Student: What are the two sequences?

The target, a bacterial mRNA interferase: MVFQNKYIPRRGEIWLGDFCPSIGSEIKEQHPALIVSVDELNESPWGLIVVCPITTFRKDKLFRLHVLVVPPEGGIKQNSIIRCDQIKSVSVQRFSKRWGSVDDNTMRKVDYILRRILNL

The starting design, a 93-residue minibinder: SLEEEFAELLIEARKVPQEDWSAETGRKFFDVLARAVEEGVNVADIIREVARKEGISIADVKENAAVGLAKAELGPEEKETRLIIIEQIQEAN

And where do they meet?

Tutor: All structures and binding outcomes here are model predictions, not measurements. The binder's fourth and fifth helices and their connecting loop cover a target loop from Phe57 to Arg64, the nearby Leu68 and Val70, and a positively charged helix bearing Asn105, Arg108, Lys109, Tyr112, Ile113 and Arg116.

Student: I'm worried that swapping the binder's arginine 82 to tryptophan might wreck binding. Should I be?

Tutor: No, predicted binding improves. Arg82 hydrogen-bonds to the target's His66 backbone but crowds the positive Lys109. Tryptophan gives up that bond and rests against Lys109 and Ile113. Less repulsion and more nonpolar contact probably explain the gain, even though binder Glu80 loses its bonds to target Tyr112 and Arg116. This becomes the working design.

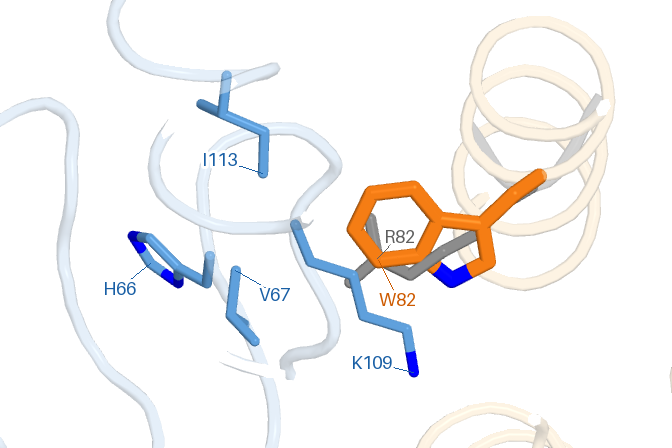
Arginine 82 to tryptophan near target His66, Lys109 and Ile113, with the old side chain gray, the new orange and target residues blue. The close-ups each come from a single predicted structure, whose polar contacts are dashed; a bond that most other predictions lack is treated as absent in the text.

Student: Give me a verdict on glutamate 73 to asparagine: tighter, looser or the same?

Tutor: About the same, as modelled. This loop glutamate leans on target Asn105, while asparagine only grazes it, suggesting the contact matters little. Glu73 stays.

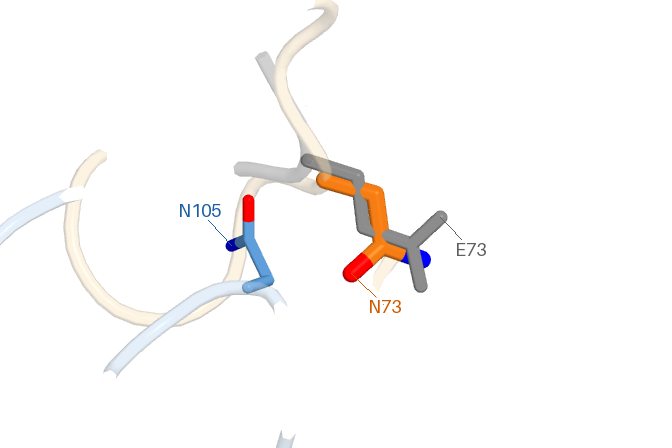
Glutamate 73 to asparagine beside target Asn105.

Student: Does combining alanine 59 to phenylalanine, lysine 62 to arginine and leucine 83 to isoleucine outperform the working design?

Tutor: No, it is predicted to do far worse, with no reliable placement on the target. Beforehand, Ala59 touches target Lys59, Lys62 brushes Lys59 and Asp60, and Leu83 lies against Tyr112 and Arg116. Added bulk or altered branching might spoil the fit, but no single swap can be blamed. None is kept.

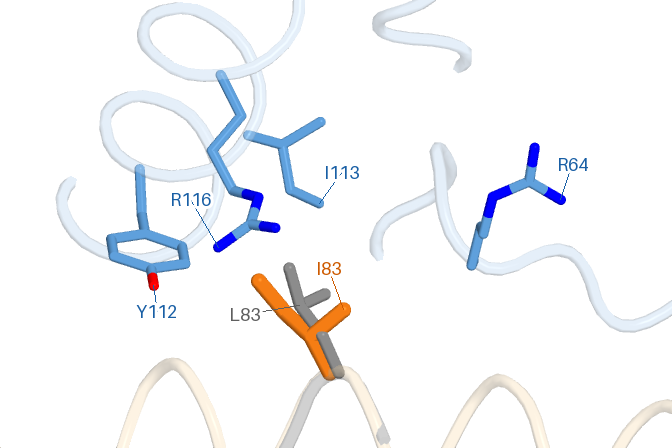
Leucine 83 to isoleucine, overlaid on the earlier pose, near target Arg64, Tyr112 and Arg116.

Student: Weaker or stronger with glutamate 63 to glutamine, alanine 70 to valine and alanine 72 to tyrosine?

Tutor: Far weaker in the prediction, which finds no convincing complex. Glu63 contacts target Phe57 and Lys59 and hydrogen-bonds to Asn79. Both alanines bond to target Lys109 through their backbones, with Ala70 also touching Leu68 and Ala72 bonding to Asn105. Larger side chains could disturb that close approach, though the swaps can't be separated. All are dropped.

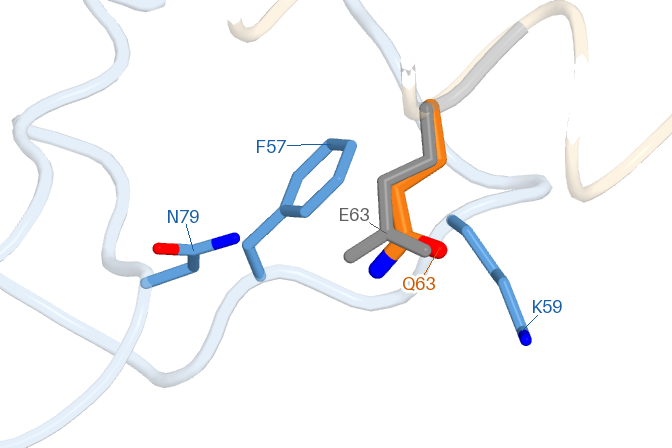
Glutamate 63 to glutamine, overlaid on the earlier pose, near target Phe57, Lys59 and Asn79.

Student: Should I worry about glutamine 18 to leucine, alanine 59 to tryptophan and alanine 66 to valine together?

Tutor: Yes, predicted binding is far worse, and the binder's position becomes uncertain. In the working design, Gln18 skims target Asn79, Ala59 meets Lys59, and Ala66 meets Leu62. Another large ring at 59 makes crowding a suspect, but only a suspect. We keep the working design.

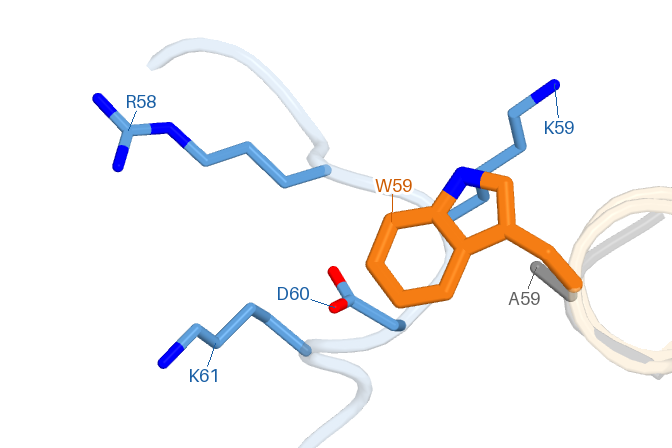
Alanine 59 to tryptophan, overlaid on the earlier pose, near target Arg58 through Lys61.

Student: What's the verdict on proline 76 to aspartate?

Tutor: Tighter, by prediction, and it becomes the working design. Neither residue touches the target steadily, so the effect seems indirect. Aspartate suits the start of a helix and may complement the target's positive charge from a distance. Binder Glu80 also regains its hydrogen bond to Tyr112 and salt bridge to Arg116.

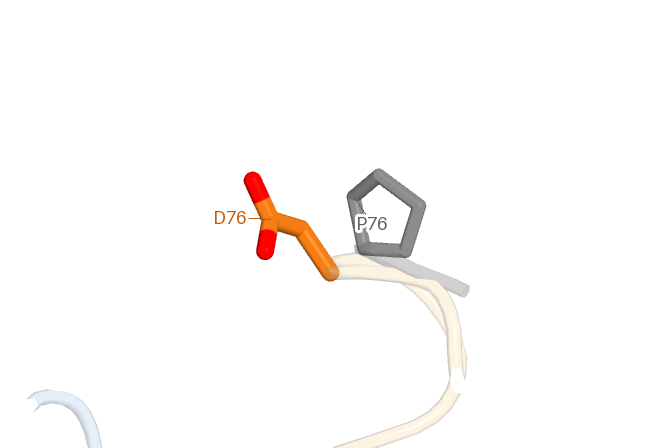
Proline 76 to aspartate, with no target residue close enough to draw.

Student: Is it correct that leucine 83 to glutamate beats the working design?

Tutor: No, it is predicted to underperform. Leucine rests on target Tyr112 and Arg116. Glutamate forms salt bridges with Arg64 and Arg116 and hydrogen-bonds to Tyr112, but binder Glu80 loses its own bonds to Tyr112 and Arg116. The new contacts may partly just replace old ones, while the charge pays for shedding water. Leu83 stays.

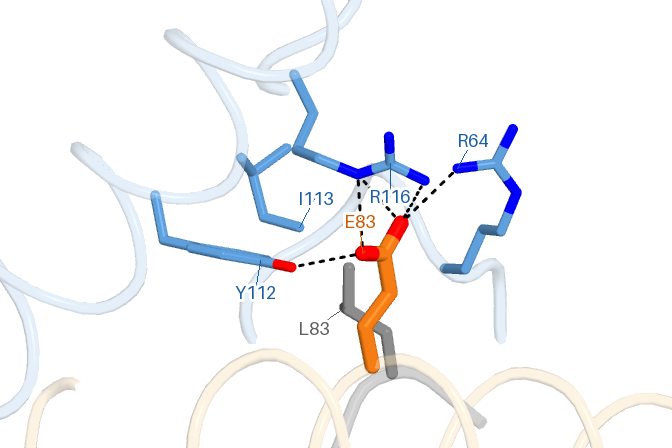
Leucine 83 to glutamate among target Arg64, Tyr112 and Arg116.

Student: Weaker or stronger with alanine 66 to phenylalanine, lysine 79 to leucine and leucine 83 to glutamate?

Tutor: Stronger, as computed, and all three enter the working design. Where Ala66 touches only target Leu62, phenylalanine also reaches Phe57 and Asp60. Leu79 keeps lysine's packing against Arg108, Lys109 and Tyr112 without putting a positive charge beside Arg108. Glu83 again makes its salt bridges as Glu80's bonds vanish, and binder Lys62 gains a hydrogen bond to the target's Asp60 backbone. Since Glu83 alone does worse, the gain probably involves one or both of its companions.

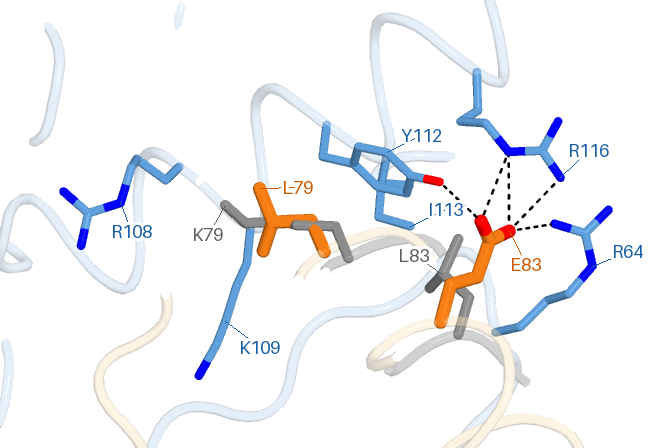
Leucine 83 to glutamate and lysine 79 to leucine near target Arg64, Arg108, Lys109, Tyr112 and Arg116.

Student: Might aspartate 76 to glutamate damage binding?

Tutor: No, it seems to leave predicted binding alone. Aspartate just brushes target Arg108, while the longer glutamate forms a salt bridge with Arg115. Exposed bridges compete with water, which may be why this one adds nothing evident. Asp76 stays.

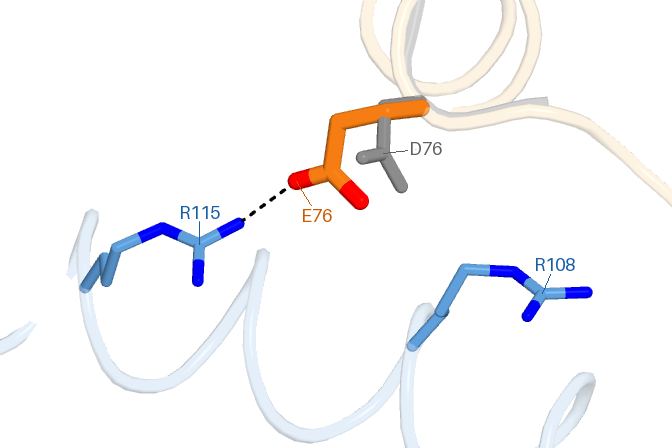
Aspartate 76 to glutamate near target Arg108 and Arg115.

Student: Tighter, looser or the same for glutamate 83 to serine?

Tutor: Much the same in the model. Serine trades the salt bridges and the contact with target Tyr112 for a hydrogen bond to Arg116. Once more, glutamate's network looks worth less than it appears. The working design retains Glu83.

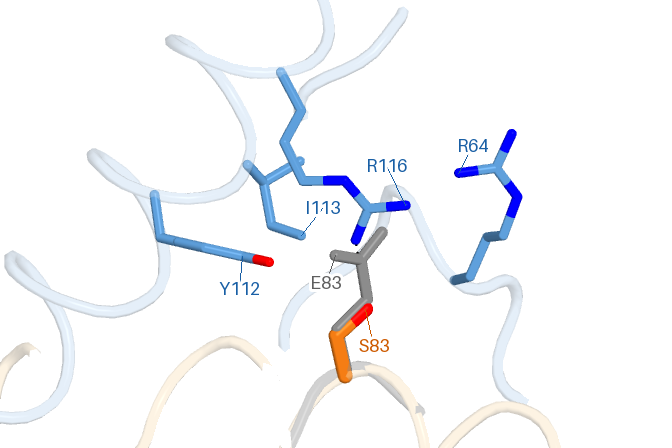
Glutamate 83 to serine near target Arg64, Tyr112 and Arg116.

Student: Would I be correct that alanine 70 to tyrosine does better than the working design?

Tutor: No, predicted binding is worse. Tyrosine extends alanine's contact with target Leu68 to Val69 and Val70, and hydrogen-bonds to the target's Val70 backbone and Glu73. But binder Leu74 loses its backbone bond to Asn105 and its packing against Lys109. The ring may push the binder's loop out of place, so Ala70 stays.

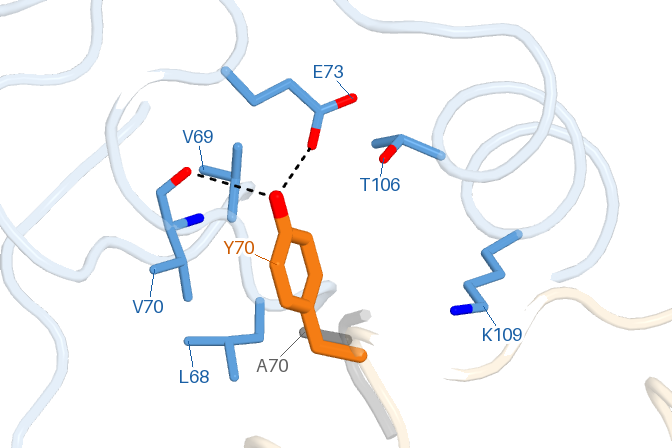
Alanine 70 to tyrosine near target Leu68, Val69, Val70, Glu73 and Lys109.

Student: Is the binder weaker or stronger with glutamate 73 to lysine?

Tutor: Neither, according to the prediction. Lysine leans on target Asn105 as glutamate does, and binder Asp76 picks up a salt bridge with Arg108. Position 73 seems indifferent to charge, and we keep glutamate.

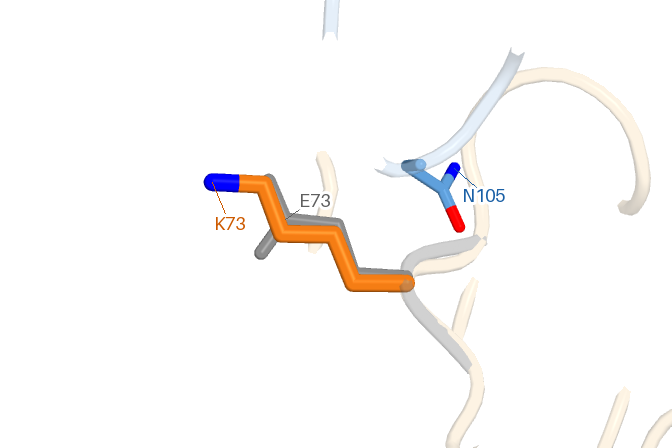
Glutamate 73 to lysine beside target Asn105.

Student: I'm uneasy about phenylalanine 66 to lysine, leucine 74 to methionine and aspartate 76 to leucine. Should I be?

Tutor: Yes, modelled binding is far worse. Lys66 still reaches target Phe57 and Leu62 but loses Asp60, as do binder Ala59 and Lys62. Met74 preserves leucine's contacts, and Leu76 settles against Arg108. Losing the ring at 66 or the negative charge at 76 could each contribute. The swaps are discarded.

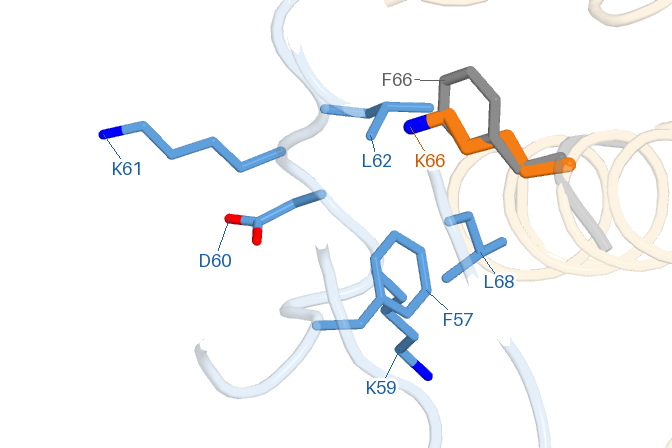
Phenylalanine 66 to lysine near target Phe57, Asp60 and Leu62.

Student: Your verdict on lysine 62 to asparagine, leucine 74 to asparagine and glutamine 90 to leucine?

Tutor: Far looser by prediction, with no dependable binding arrangement. Lys62 and Gln90 hydrogen-bond to the target's backbone at Asp60 and Leu62 respectively, and Leu74 lies against Lys109. Asparagine may be too short at 62 and too polar at 74, and leucine's side chain cannot hydrogen-bond. Which matters most is unclear, and none is kept.

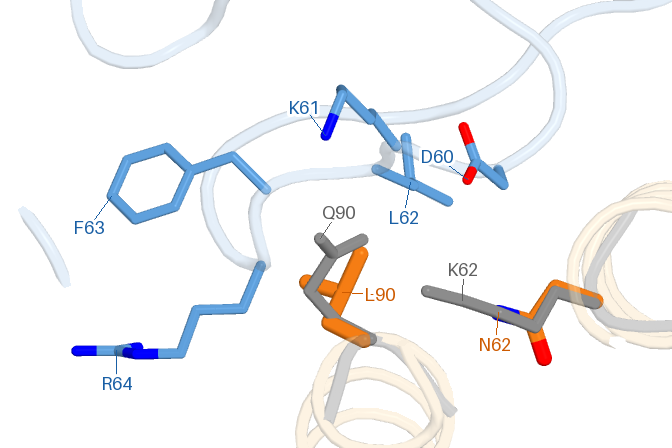
Glutamine 90 to leucine and lysine 62 to asparagine, overlaid on the earlier pose, near target Asp60 through Arg64.

Student: Does lysine 62 to proline outperform the working design?

Tutor: No, it is predicted to fall far behind, and the model cannot place it confidently. Proline can't reproduce lysine's bond to target Asp60, and it tends to break helices. Damage to the fourth helix may matter as much as the lost contact. Lys62 stays.

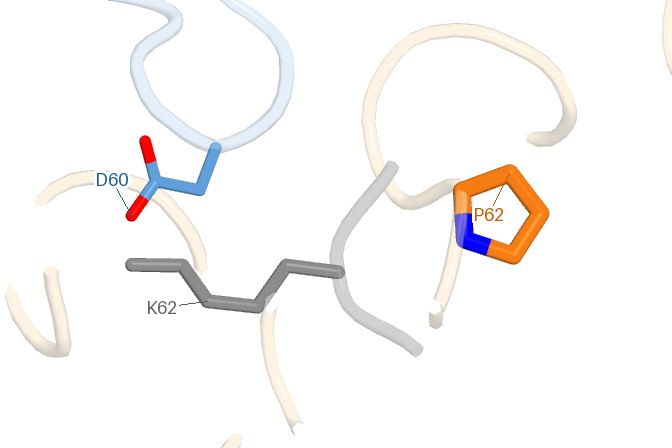
Lysine 62 to proline, overlaid on the earlier pose, beside target Asp60.

Student: Weaker or stronger with phenylalanine 66 to histidine, leucine 69 to lysine and leucine 79 to methionine?

Tutor: Much weaker, as modelled, with no trustworthy pose. Histidine is more polar than the ring that covers target Phe57 and Leu62. Leu69's backbone bonds to target Lys109, so lysine there might bring repulsion, and methionine could loosen Leu79's fit against Tyr112. These remain guesses, and all three are dropped.

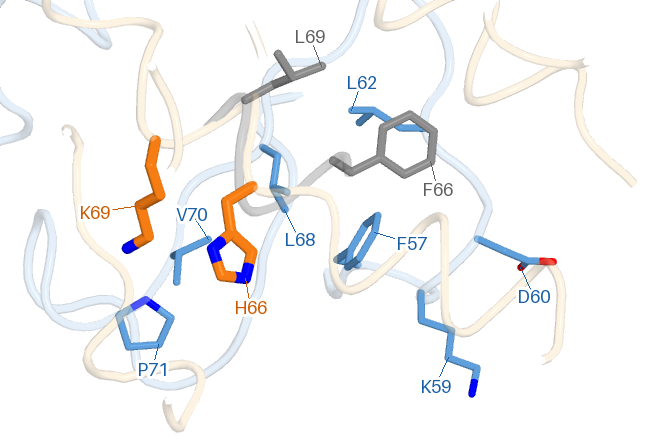
Phenylalanine 66 to histidine and leucine 69 to lysine, overlaid on the earlier pose, near target Phe57, Leu62, Leu68 and Val70.

Student: Should I fear for binding with glutamate 63 to asparagine, isoleucine 86 to aspartate and glutamate 87 to methionine?

Tutor: Yes, it is expected to worsen greatly. Position 63 loses its packing against target Lys59, 86 against Leu62, and 87 against Arg64. Replacing the isoleucine beside nonpolar Leu62 with a charge looks costly, though that swap isn't isolated. The working design stands.

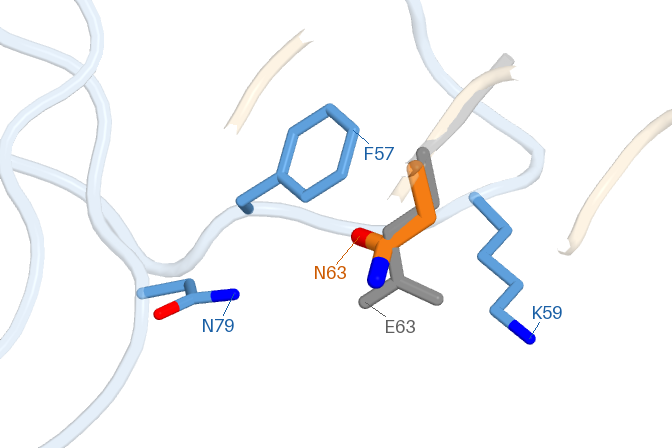
Glutamate 63 to asparagine near target Phe57, Lys59 and Asn79.

Student: Tighter, looser or the same for glutamate 87 to threonine?

Tutor: About the same, in the prediction. Threonine scarcely reaches target Arg64, where glutamate rests, so that contact appears dispensable. This hints that the previous design suffers mainly at 63 or 86. Glu87 stays.

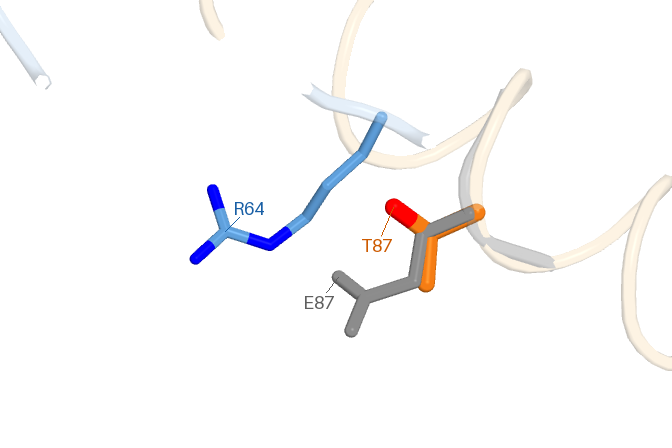
Glutamate 87 to threonine beside target Arg64.

Student: Is it correct that glutamate 80 to glutamine beats the working design?

Tutor: No, predicted performance is on par. Both only graze target Tyr112, and with Glu83 now paired with Arg116, the charge at 80 seems to do little. Glu80 stays.

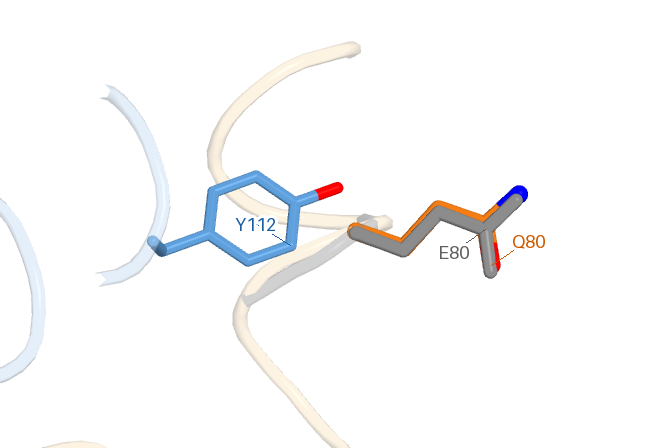
Glutamate 80 to glutamine beside target Tyr112.

Student: Which design is best overall?

Tutor: The one carrying Phe66, Asp76, Leu79, Trp82 and Glu83. It is predicted to bind far better than the start, with a confidently modelled interface.

Its sequence: SLEEEFAELLIEARKVPQEDWSAETGRKFFDVLARAVEEGVNVADIIREVARKEGISIADVKENAFVGLAKAELGDEELETWEIIIEQIQEAN

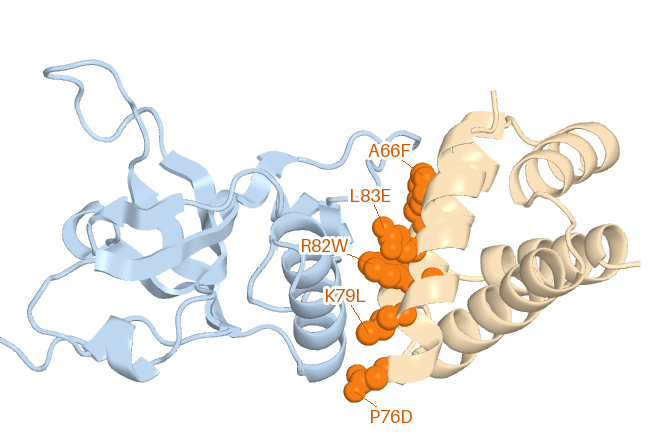
The final complex, with the target pale blue, the binder pale orange and side chains that differ from the start as orange spheres.

Student: So what does this target want from a binder?

Tutor: The predictions favor nonpolar side chains in place of positive ones against its basic helix: tryptophan at binder position 82 over Lys109 and Ile113, and probably leucine at 79 beside Arg108 and Tyr112. Around target Phe57 and Leu62, they point to phenylalanine at 66 and isoleucine at 86, though that evidence comes from combined swaps.

They also favor preserving the backbone hydrogen bonds from binder residues 69, 70, 72 and 74 to the target helix, with a small residue at 70. An acidic residue suits 76, while Lys62 and Gln90 hold the target loop's backbone. Positions 73, 80 and 87 tolerate the polar alternatives tried, and serine can replace glutamate at 83.

They argue against proline at 62, a bulky ring at 70 and, less certainly, large rings at 59 or polar residues at 66 and 86. Nor do they reward salt bridges for their own sake, since adding them here does not reliably improve predicted binding.